# An antibody Fv against BolA from Rhodobacterales

## The starting interface

The target is the BolA protein from Rhodobacterales, possibly a single domain of it. All structures and binding outcomes here are computed, not measured.

Target sequence: MRLDAQIRDRLQAAFRPQRLEVINESAQHAGHAGDDGSGESHWRVRISDESFEGQSRIARHRAIHAAIGRDLMDRIHALAIEIG

Starting design: VH: QVQLQQSDAELVKPGASVKISCKASGYDFDNNKMHWAKQKPEQGLEWIGYIWPIAGYTKYNEKFKGKATLTADKSSSTAYMQLNSLTSEDSAVYFCKRYDPAHWGQGTTLTVSS VL: DIQMTQSPASLSVSVGETVTITCRASENIGKVLAWYQQKQGKSPQLLVYAASKLEDGVPSRFSGSGSGTQYSLKINSLQSEDFGSYYCQHSLRGPLTFGGGTRLEIK

Computed backbone of the complex, before any changes:
């Protein structure tokens, strides 16, 4: 199973968000220094959910990292999170 | 230009603690893991762990749990590694490293001497 | 944890010779492997990423190959500036282990 489906499933299960996009940005790094060759190293998550209201930026990121989980966070190198 | 500038060499006594800094510039510090590695003289490289600066999430090589503590200050784009209860086995060059694209700090030499 | 077995540990060769250094991973790492060169007193420098892709500015005499668990760095027609230490590292998942290193010396 591809990482995009796994990340999506975990975020859906944890938040049931109003909007969720899981974007693989690894192709933008292909052929550049630092591309690890996995095709799954650089990710962007766009997510909106009422539970993030009133939380600090740090708290929201921690919740999203926890939902994705240690095993998947261990396998990626960059993660940009857009909330709203 | 990506730069990783580490703090100066340290000479410390056994039992002390030290905090090595790694100031990053030229990239999105918050959203990229920062890794640390140890290299003893005439020995290979050992991976210590990483931190995700935005959330403070860390992972450690089991060998370094309790020895190393990784933190980050997002406002100054600086990663830190604290080494506790120093012994002569901790004498080494320590590198910070961004993975992907790979950039290494210049290294910080730690000498633990009685 | 994924273990990286690098060989040889050291090698004495002459300028102009061809050298092959190998790394074996304890499990399939899907070409998520880098090769570094380290000169004495310096930080490591990236040579090859994604098992076979050459970093910009690295001479074409360097090449990487491999897949699955078996990976190689080849240096054709060694130059005097190529002597030093070489390390592989996987970055599939933590711990991101290094090979034991290969010290390349003038014969």
């Amino acid at each position: 199973m591809r990482l995009d489906a796994q990340i999506r499933d975990r975020l859906q299960a944890a938040f049931r968000p109003q909007r969720l996009e899981v974007i693989n940005e690894s192709a933008q790094h292909a052929g550049h220094a630092g591309d690890d060759g996995s095709g799954e190293s650089h990710w962007r998550v766009r997510i909106s959910d009422e539970s993030f209201e009133g939380q600090s930026r740090i708290a929201r990121h921690r919740a999203i990292h926890a939902a994705i989980g240690r095993d998947l966070m261990d396998r990626i190198h960059a993660l940009a999170i857009e909330i709203g | 230009q990506v730069q990783l500038q580490q703090s100066d060499a340290e000479l410390v006594k056994p039992g002390a603690s030290v905090k090595i800094s790694c100031k990053a510039s030229g990239y999105d510090f918050d959203n990229n893991k920062m890794h640390w590695a140890k290299q003893k003289p005439e020995q290979g490289l050992e991976w210590i762990g990483y931190i995700w600066p935005i959330a403070g999430y860390t992972k450690y090589n089991e060998k370094f749990k309790g020895k190393a503590t990784l933190t980050a200050d997002k406002s100054s784009s600086t990663a830190y590694m604290q080494l506790n209860s120093l012994t002569s086995e901790d004498s080494a060059v320590y590198f910070c490293k961004r993975y992907d694209p790979a950039h290494w700090g210049q290294g910080t030499t730690l000498t633990v001497s009685s | 944890d994924i273990q990286m077995t690098q060989s040889p540990a050291s090698l004495s060769v002459s300028v102009g010779e061809t050298v092959t250094i190998t790394c074996r991973a304890s499990e399939n790492i899907g070409k998520v492997l880098a090769w570094y060169q380290q000169k004495q007193g310096k930080s490591p420098q990236l040579l090859v990423y994604a098992a076979s892709k050459l970093e910009d500015g690295v001479p074409s005499r360097f090449s990487g190959s491999g897949s699955g668990t078996q990976y190689s760095l080849k240096i054709n027609s060694l130059q005097s500036e190529d002597f030093g230490s070489y390390y592989c590292q996987h970055s599939l998942r933590g711990p991101l282990t290094f090979g034991g290193g290969t010290r390349l010396e003038i014969k």

HC and LC denote the antibody's heavy and light chains, numbered sequentially along each. CDR-H2 lies against the target's helices around H61, H65 and R70, and CDR-H1 makes backbone hydrogen bonds with target H77 and L79. CDR-H3 and the LC meet the target loop from G31 to S38. Salt bridges join HC D30, HC K59 and LC K53 to target R57, D74 and D35, respectively.

## CDR-H3 and the target loop

The first trial is HC D100->R. The aspartate contacts target G34, D35, H42 and H77 and hydrogen-bonds to S41, but lies near the like-charged D36. With this variant, binding is expected to decrease relative to the starting design. No reliable pose emerges, suggesting that arginine is too large here despite its complementary charge.

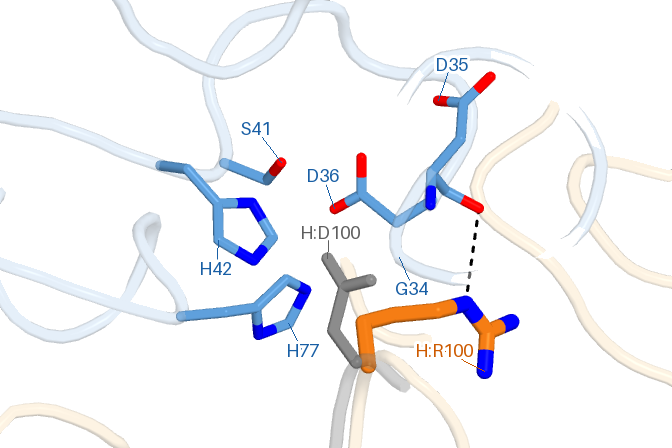
HC D100->R near target D35, D36, H42 and H77, with the old side chain gray, the new one orange and target residues blue. Dashes in these pictures mark polar contacts in a single prediction; a bond that most other predictions lack is treated as absent in the text.

## CDR-H2 and the surrounding contacts

In HC W52->Y + HC I54->R + LC G94->R, the tryptophan originally lies against target H65, M73 and I76 through L79. The isoleucine touches target H61, and the glycine backbone bonds to D74. The mutant looks like a step backward in prediction. Its placement is uncertain, and lost packing or crowding by either arginine could be responsible.

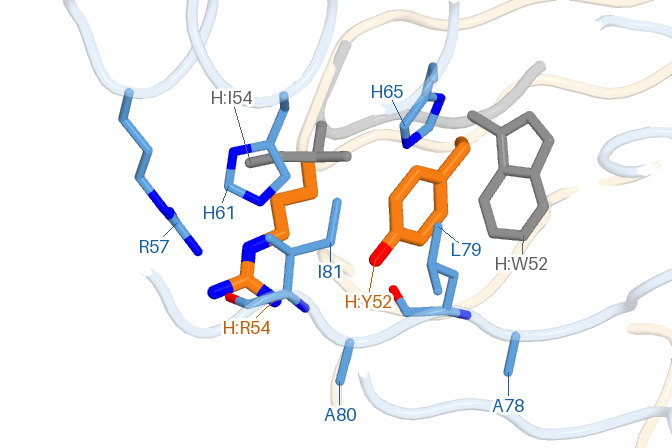
HC W52->Y and I54->R, overlaid on the earlier pose, near target H61, H65 and L79.

HC K33->E + HC W52->L changes the same tryptophan and a CDR-H1 lysine that bonds to the backbone of target M73, D74 and I76. The prediction is looser binding, without a dependable pose. Glutamate cannot donate those hydrogen bonds and leucine covers less surface, so either edit may contribute.

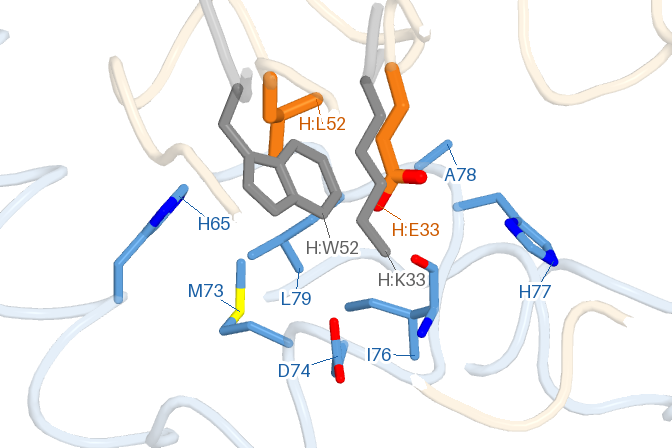
HC K33->E and W52->L, overlaid on the earlier pose, near target M73, D74 and I76.

HC Y50->L + LC Y49->R replaces two tyrosines. The first hydrogen-bonds to target D74; the second, in the framework, bonds to the G31 and H32 backbone and rests on A33 and D35. The pair is a predicted setback. The complex is not modelled convincingly, leaving the cause unresolved.

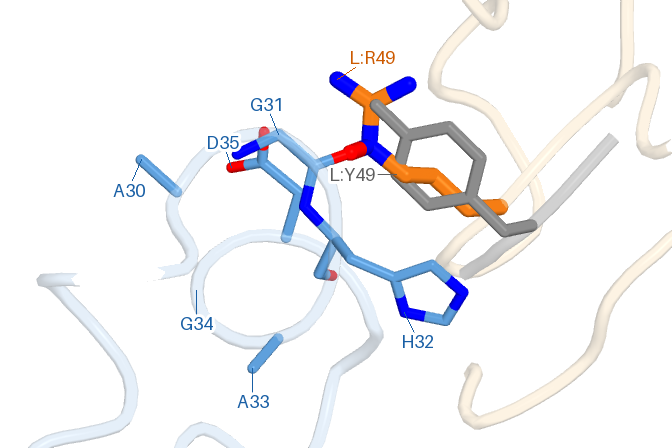
LC Y49->R beside target G31, H32, A33 and D35.

HC Y50->K + LC L92->Q alters the tyrosine at target D74 and a CDR-L3 leucine that grazes D74 and R75. Binding is expected to fall below the running best, and no clear pose forms. Lysine's charge may not compensate for the lost ring, although the glutamine could also matter.

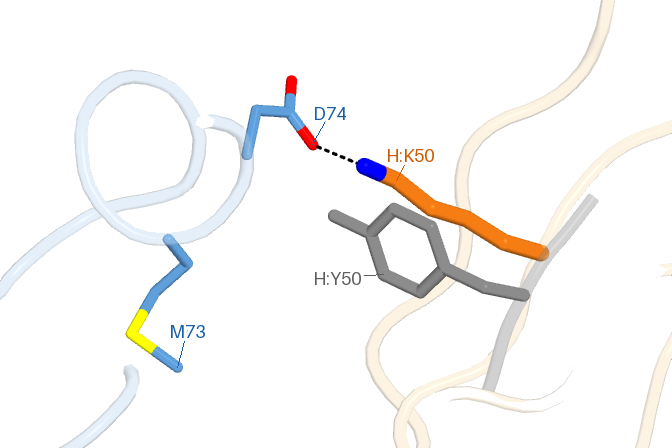
HC Y50->K beside target M73 and D74.

## The target loop and adjoining strands

HC A55->G + HC Y99->F + HC D100->N edits an alanine against target R62 and H65, a tyrosine brushing H77, and the CDR-H3 aspartate. The mutant looks about even with the running best in prediction and is not kept. HC G55 retains its backbone bond to target R62 but loses its packing, HC F99 meets H77, and HC N100 bonds to G34 and H42. Relief of charge repulsion may offset the lost packing.

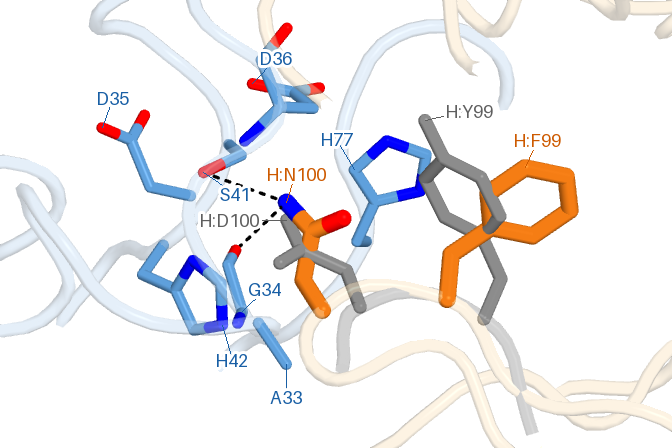
HC D100->N and Y99->F near target G34, D36, H42 and H77.

HC N31->W + LC Y49->Q replaces the asparagine whose backbone pairs with target L79 and the tyrosine on the G31 loop. Looser binding is predicted, with no trustworthy pose. Tryptophan may crowd the strand pairing, but the edits are not separated.

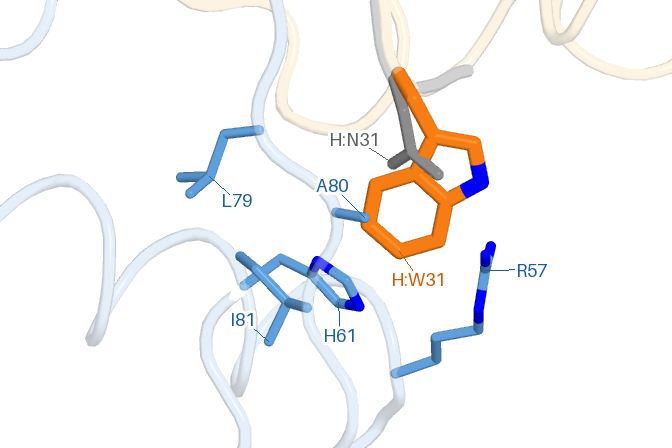
HC N31->W near target R57, L79 and A80.

LC A50->H enlarges a CDR-L2 residue that only skims target D35, D36 and G37. It is a predicted improvement and becomes the running best. Histidine hydrogen-bonds to the backbone of target D36 and G37, which probably outweighs the lost contact between LC V32 and target S38.

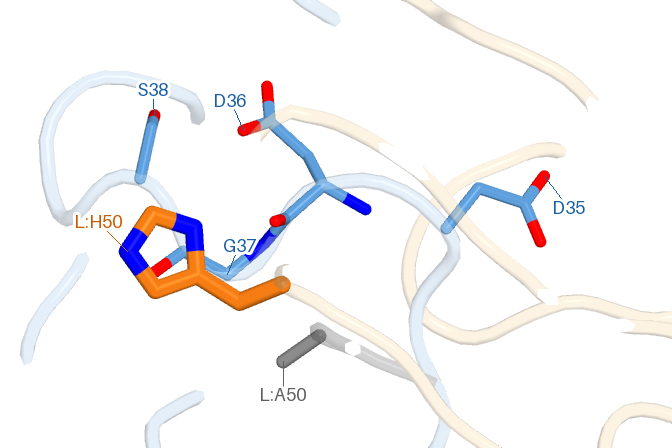
LC A50->H beside target D35, D36 and G37.

HC D100->L removes the aspartate, which now bonds to target S41 and H42 and touches G34 and H77. Binding is expected to decrease relative to the running best. As with arginine, the pose is unreliable; leucine's bulky end may fit this pocket poorly.

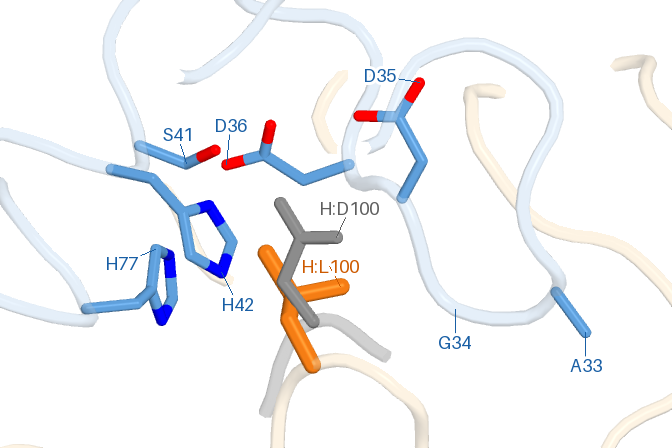
HC D100->L among target G34, S41, H42 and H77.

HC Y99->T + LC S91->D changes a tyrosine now resting on target H77 and a CDR-L3 serine at its edge. The mutant looks worse in prediction and has no settled pose. Losing the ring, or adding an acid near the target's acidic loop, could explain this.

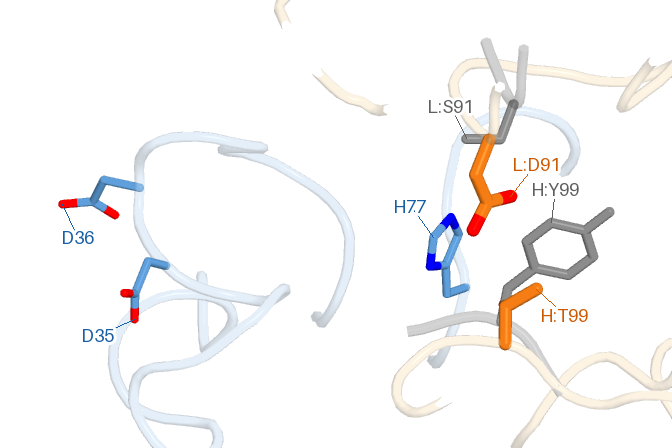
LC S91->D and HC Y99->T near target D35, D36 and H77.

## The helical face and the loop pocket

HC Y57->G + HC D100->V removes a CDR-H2 tyrosine bonded to target R70 and the aspartate bonded to S41. Tighter binding is predicted, and both edits carry forward. HC G57 makes no lasting contact, while HC V100 nestles against target G34, D35, D36, H42 and H77. A compact, neutral residue plausibly suits this acidic pocket, though its effect is not isolated.

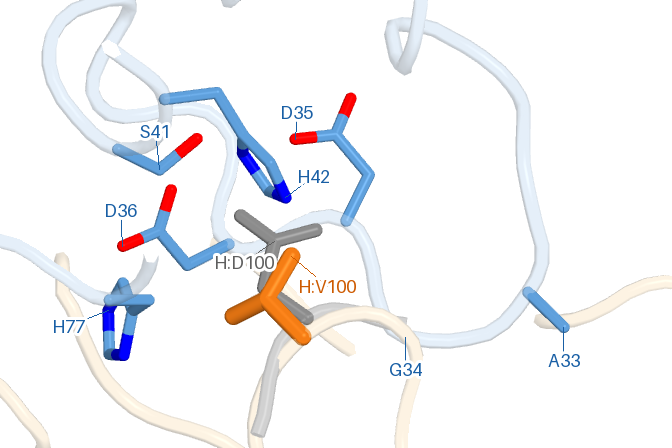
HC D100->V among target G34, D35, D36, H42 and H77.

HC N32->H + LC H50->A changes a CDR-H1 asparagine marginally touching target H42, H77 and A78, and reverts the histidine bonded to D36. The pair is a predicted improvement and is retained. HC H32 sits on target A78, LC V32 regains S38 and HC P101 gains G34, while contacts with D35 and A33 are lost at HC V100 and LC E55. Since LC H50 helped alone earlier, its value may depend on its surroundings, or HC H32 may outweigh its loss.

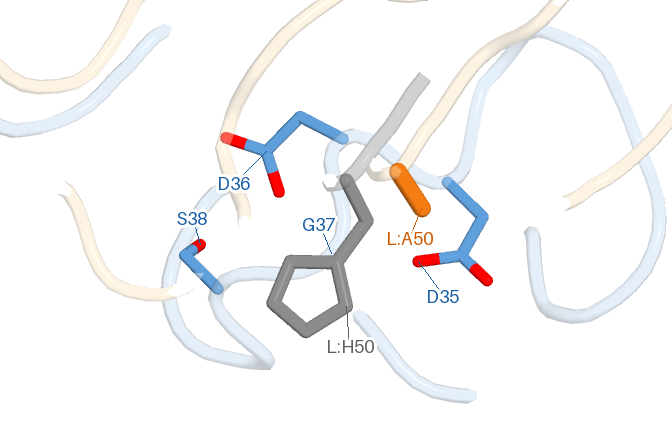
LC H50->A beside target D35, D36, G37 and S38.

HC A55->S + HC G57->M + HC V100->A edits the alanine on target H61, R62 and H65, the contact-free glycine, and the pocket valine. Binding is expected to increase, making this the running best. HC S55 adds a hydrogen bond to target H65, and HC M57 reaches H65, R70 and M73. HC A100 keeps target G34 and H77 and its backbone bond to H42. Fuller coverage of the helices is a plausible cause, but no edit is tested alone.

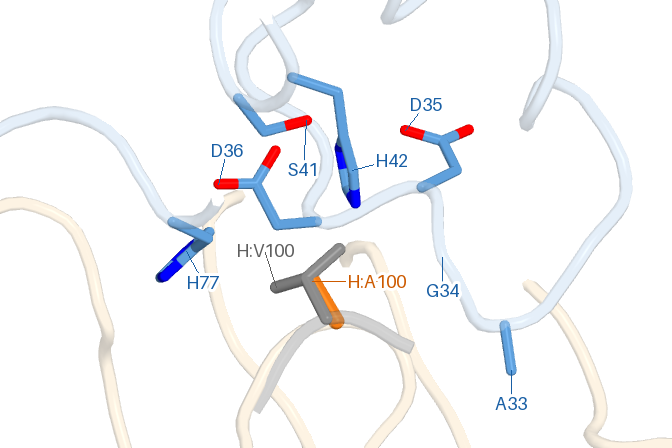
HC V100->A among target G34, H42 and H77.

## Aromatic contacts and the interface rim

HC W52->F + HC S55->D changes the broadly packed tryptophan and the serine bonded to target H65. The mutant looks like a step backward in prediction. HC D55 keeps the hydrogen bonds, but HC F52 loses target I76 and H77, and the salt bridge from HC D30 to target R57 disappears. The smaller ring may leave its site underfilled.

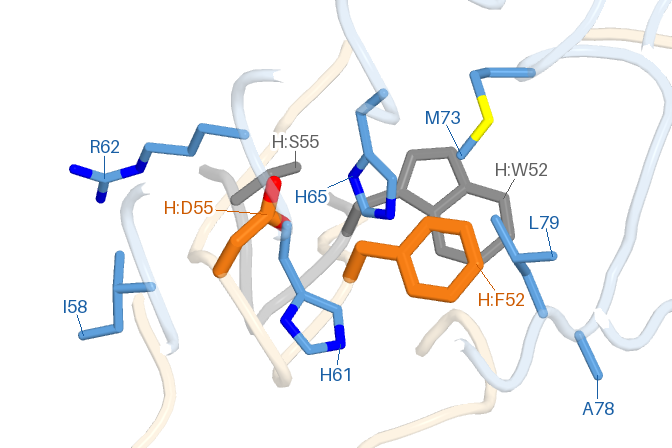
HC W52->F and S55->D near target R62, H65, M73 and L79.

HC W52->F + LC V32->T pairs that ring edit with replacement of a CDR-L1 valine touching target D36 and S38. Looser binding is predicted. HC F52 loses target H77 and L79, and LC T32 keeps only S38. Every variant lacking the tryptophan fares worse, suggesting that its size matters, although each carries other edits.

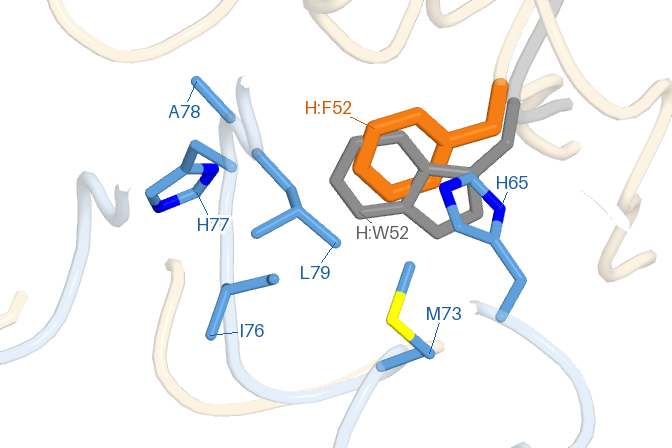
HC W52->F against target H65, M73, I76 and A78.

LC Y49->K replaces the tyrosine lying along target G31, H32, A33 and D35. The edit is predicted to be neutral and is not adopted. Lysine keeps only a bond to the target H32 backbone. The ring thus seems dispensable here, and the earlier losses with arginine and glutamine may reflect their accompanying edits.

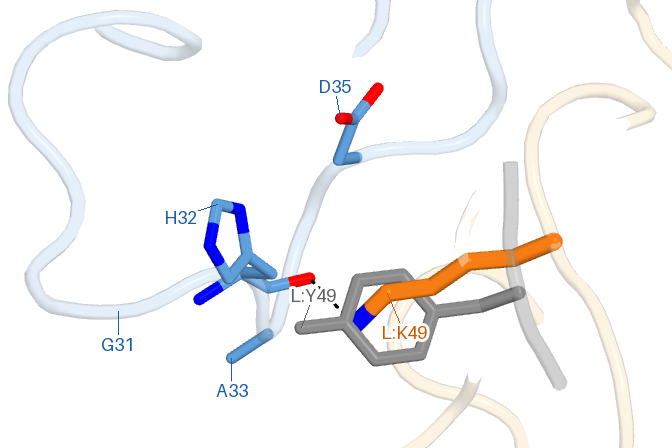
LC Y49->K beside target G31, H32, A33 and D35.

HC I54->D + HC T58->W + HC K59->Y changes the isoleucine on target H61, a threonine whose backbone bonds to R70, and the lysine paired with D74. Binding is expected to fall far below the running best. HC D54 bonds to target H61 and forms a salt bridge with R57, but HC D30 loses its own. HC W58 keeps the backbone bond, while HC Y59 contacts target R70, which HC M57 no longer touches. Losing the target D74 salt bridge and placing an acid in a packing position probably both contribute.

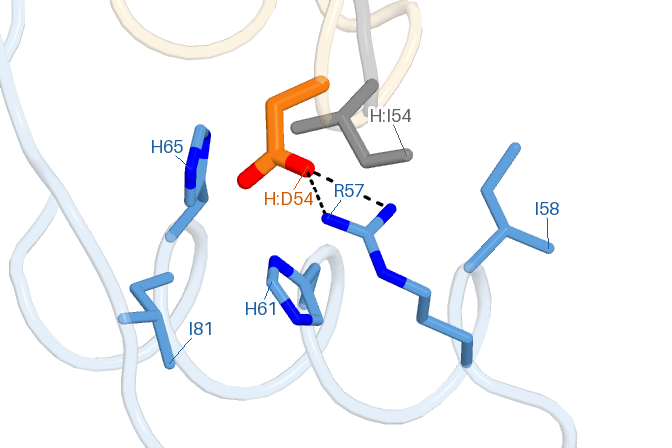
HC I54->D near target R57, I58 and H61.

## What the target favors

The best design is the one completed by HC A55->S + HC G57->M + HC V100->A. It has a confidently modelled interface and is predicted to bind far better than the start. Its net edits are HC N32->H + HC A55->S + HC Y57->M + HC D100->A.

Final design: VH: QVQLQQSDAELVKPGASVKISCKASGYDFDNHKMHWAKQKPEQGLEWIGYIWPISGMTKYNEKFKGKATLTADKSSSTAYMQLNSLTSEDSAVYFCKRYAPAHWGQGTTLTVSS VL: DIQMTQSPASLSVSVGETVTITCRASENIGKVLAWYQQKQGKSPQLLVYAASKLEDGVPSRFSGSGSGTQYSLKINSLQSEDFGSYYCQHSLRGPLTFGGGTRLEIK

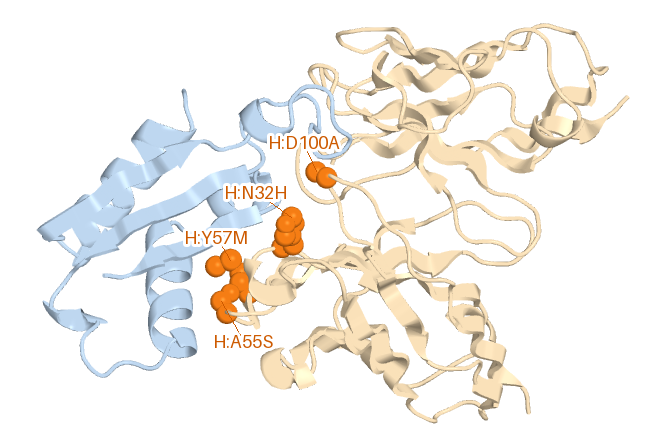
The final complex, with the target pale blue, the binder pale orange and side chains that differ from the start as orange spheres.

The predictions favor a large aromatic, HC W52, between target H65, M73 and the strand around A78, with HC N31 and H32 alongside that strand. Around target D74 they favor hydrogen-bond donors and positive charge, supplied by HC K33, Y50 and K59. The helices suit nonpolar HC I54 and M57, a small polar HC S55, and acidic HC D30 opposite target R57. The pocket by target G34, H42 and H77 appears to prefer alanine or valine at HC 100, beside an aromatic at HC 99, while LC 49 tolerates lysine.

The predictions disfavor arginine or leucine at HC 100. Less certainly, because these edits come in combinations, they also disfavor shrinking HC W52, replacing the residues that hold target D74, and adding acids at HC 33, 54 or 55 or LC 91.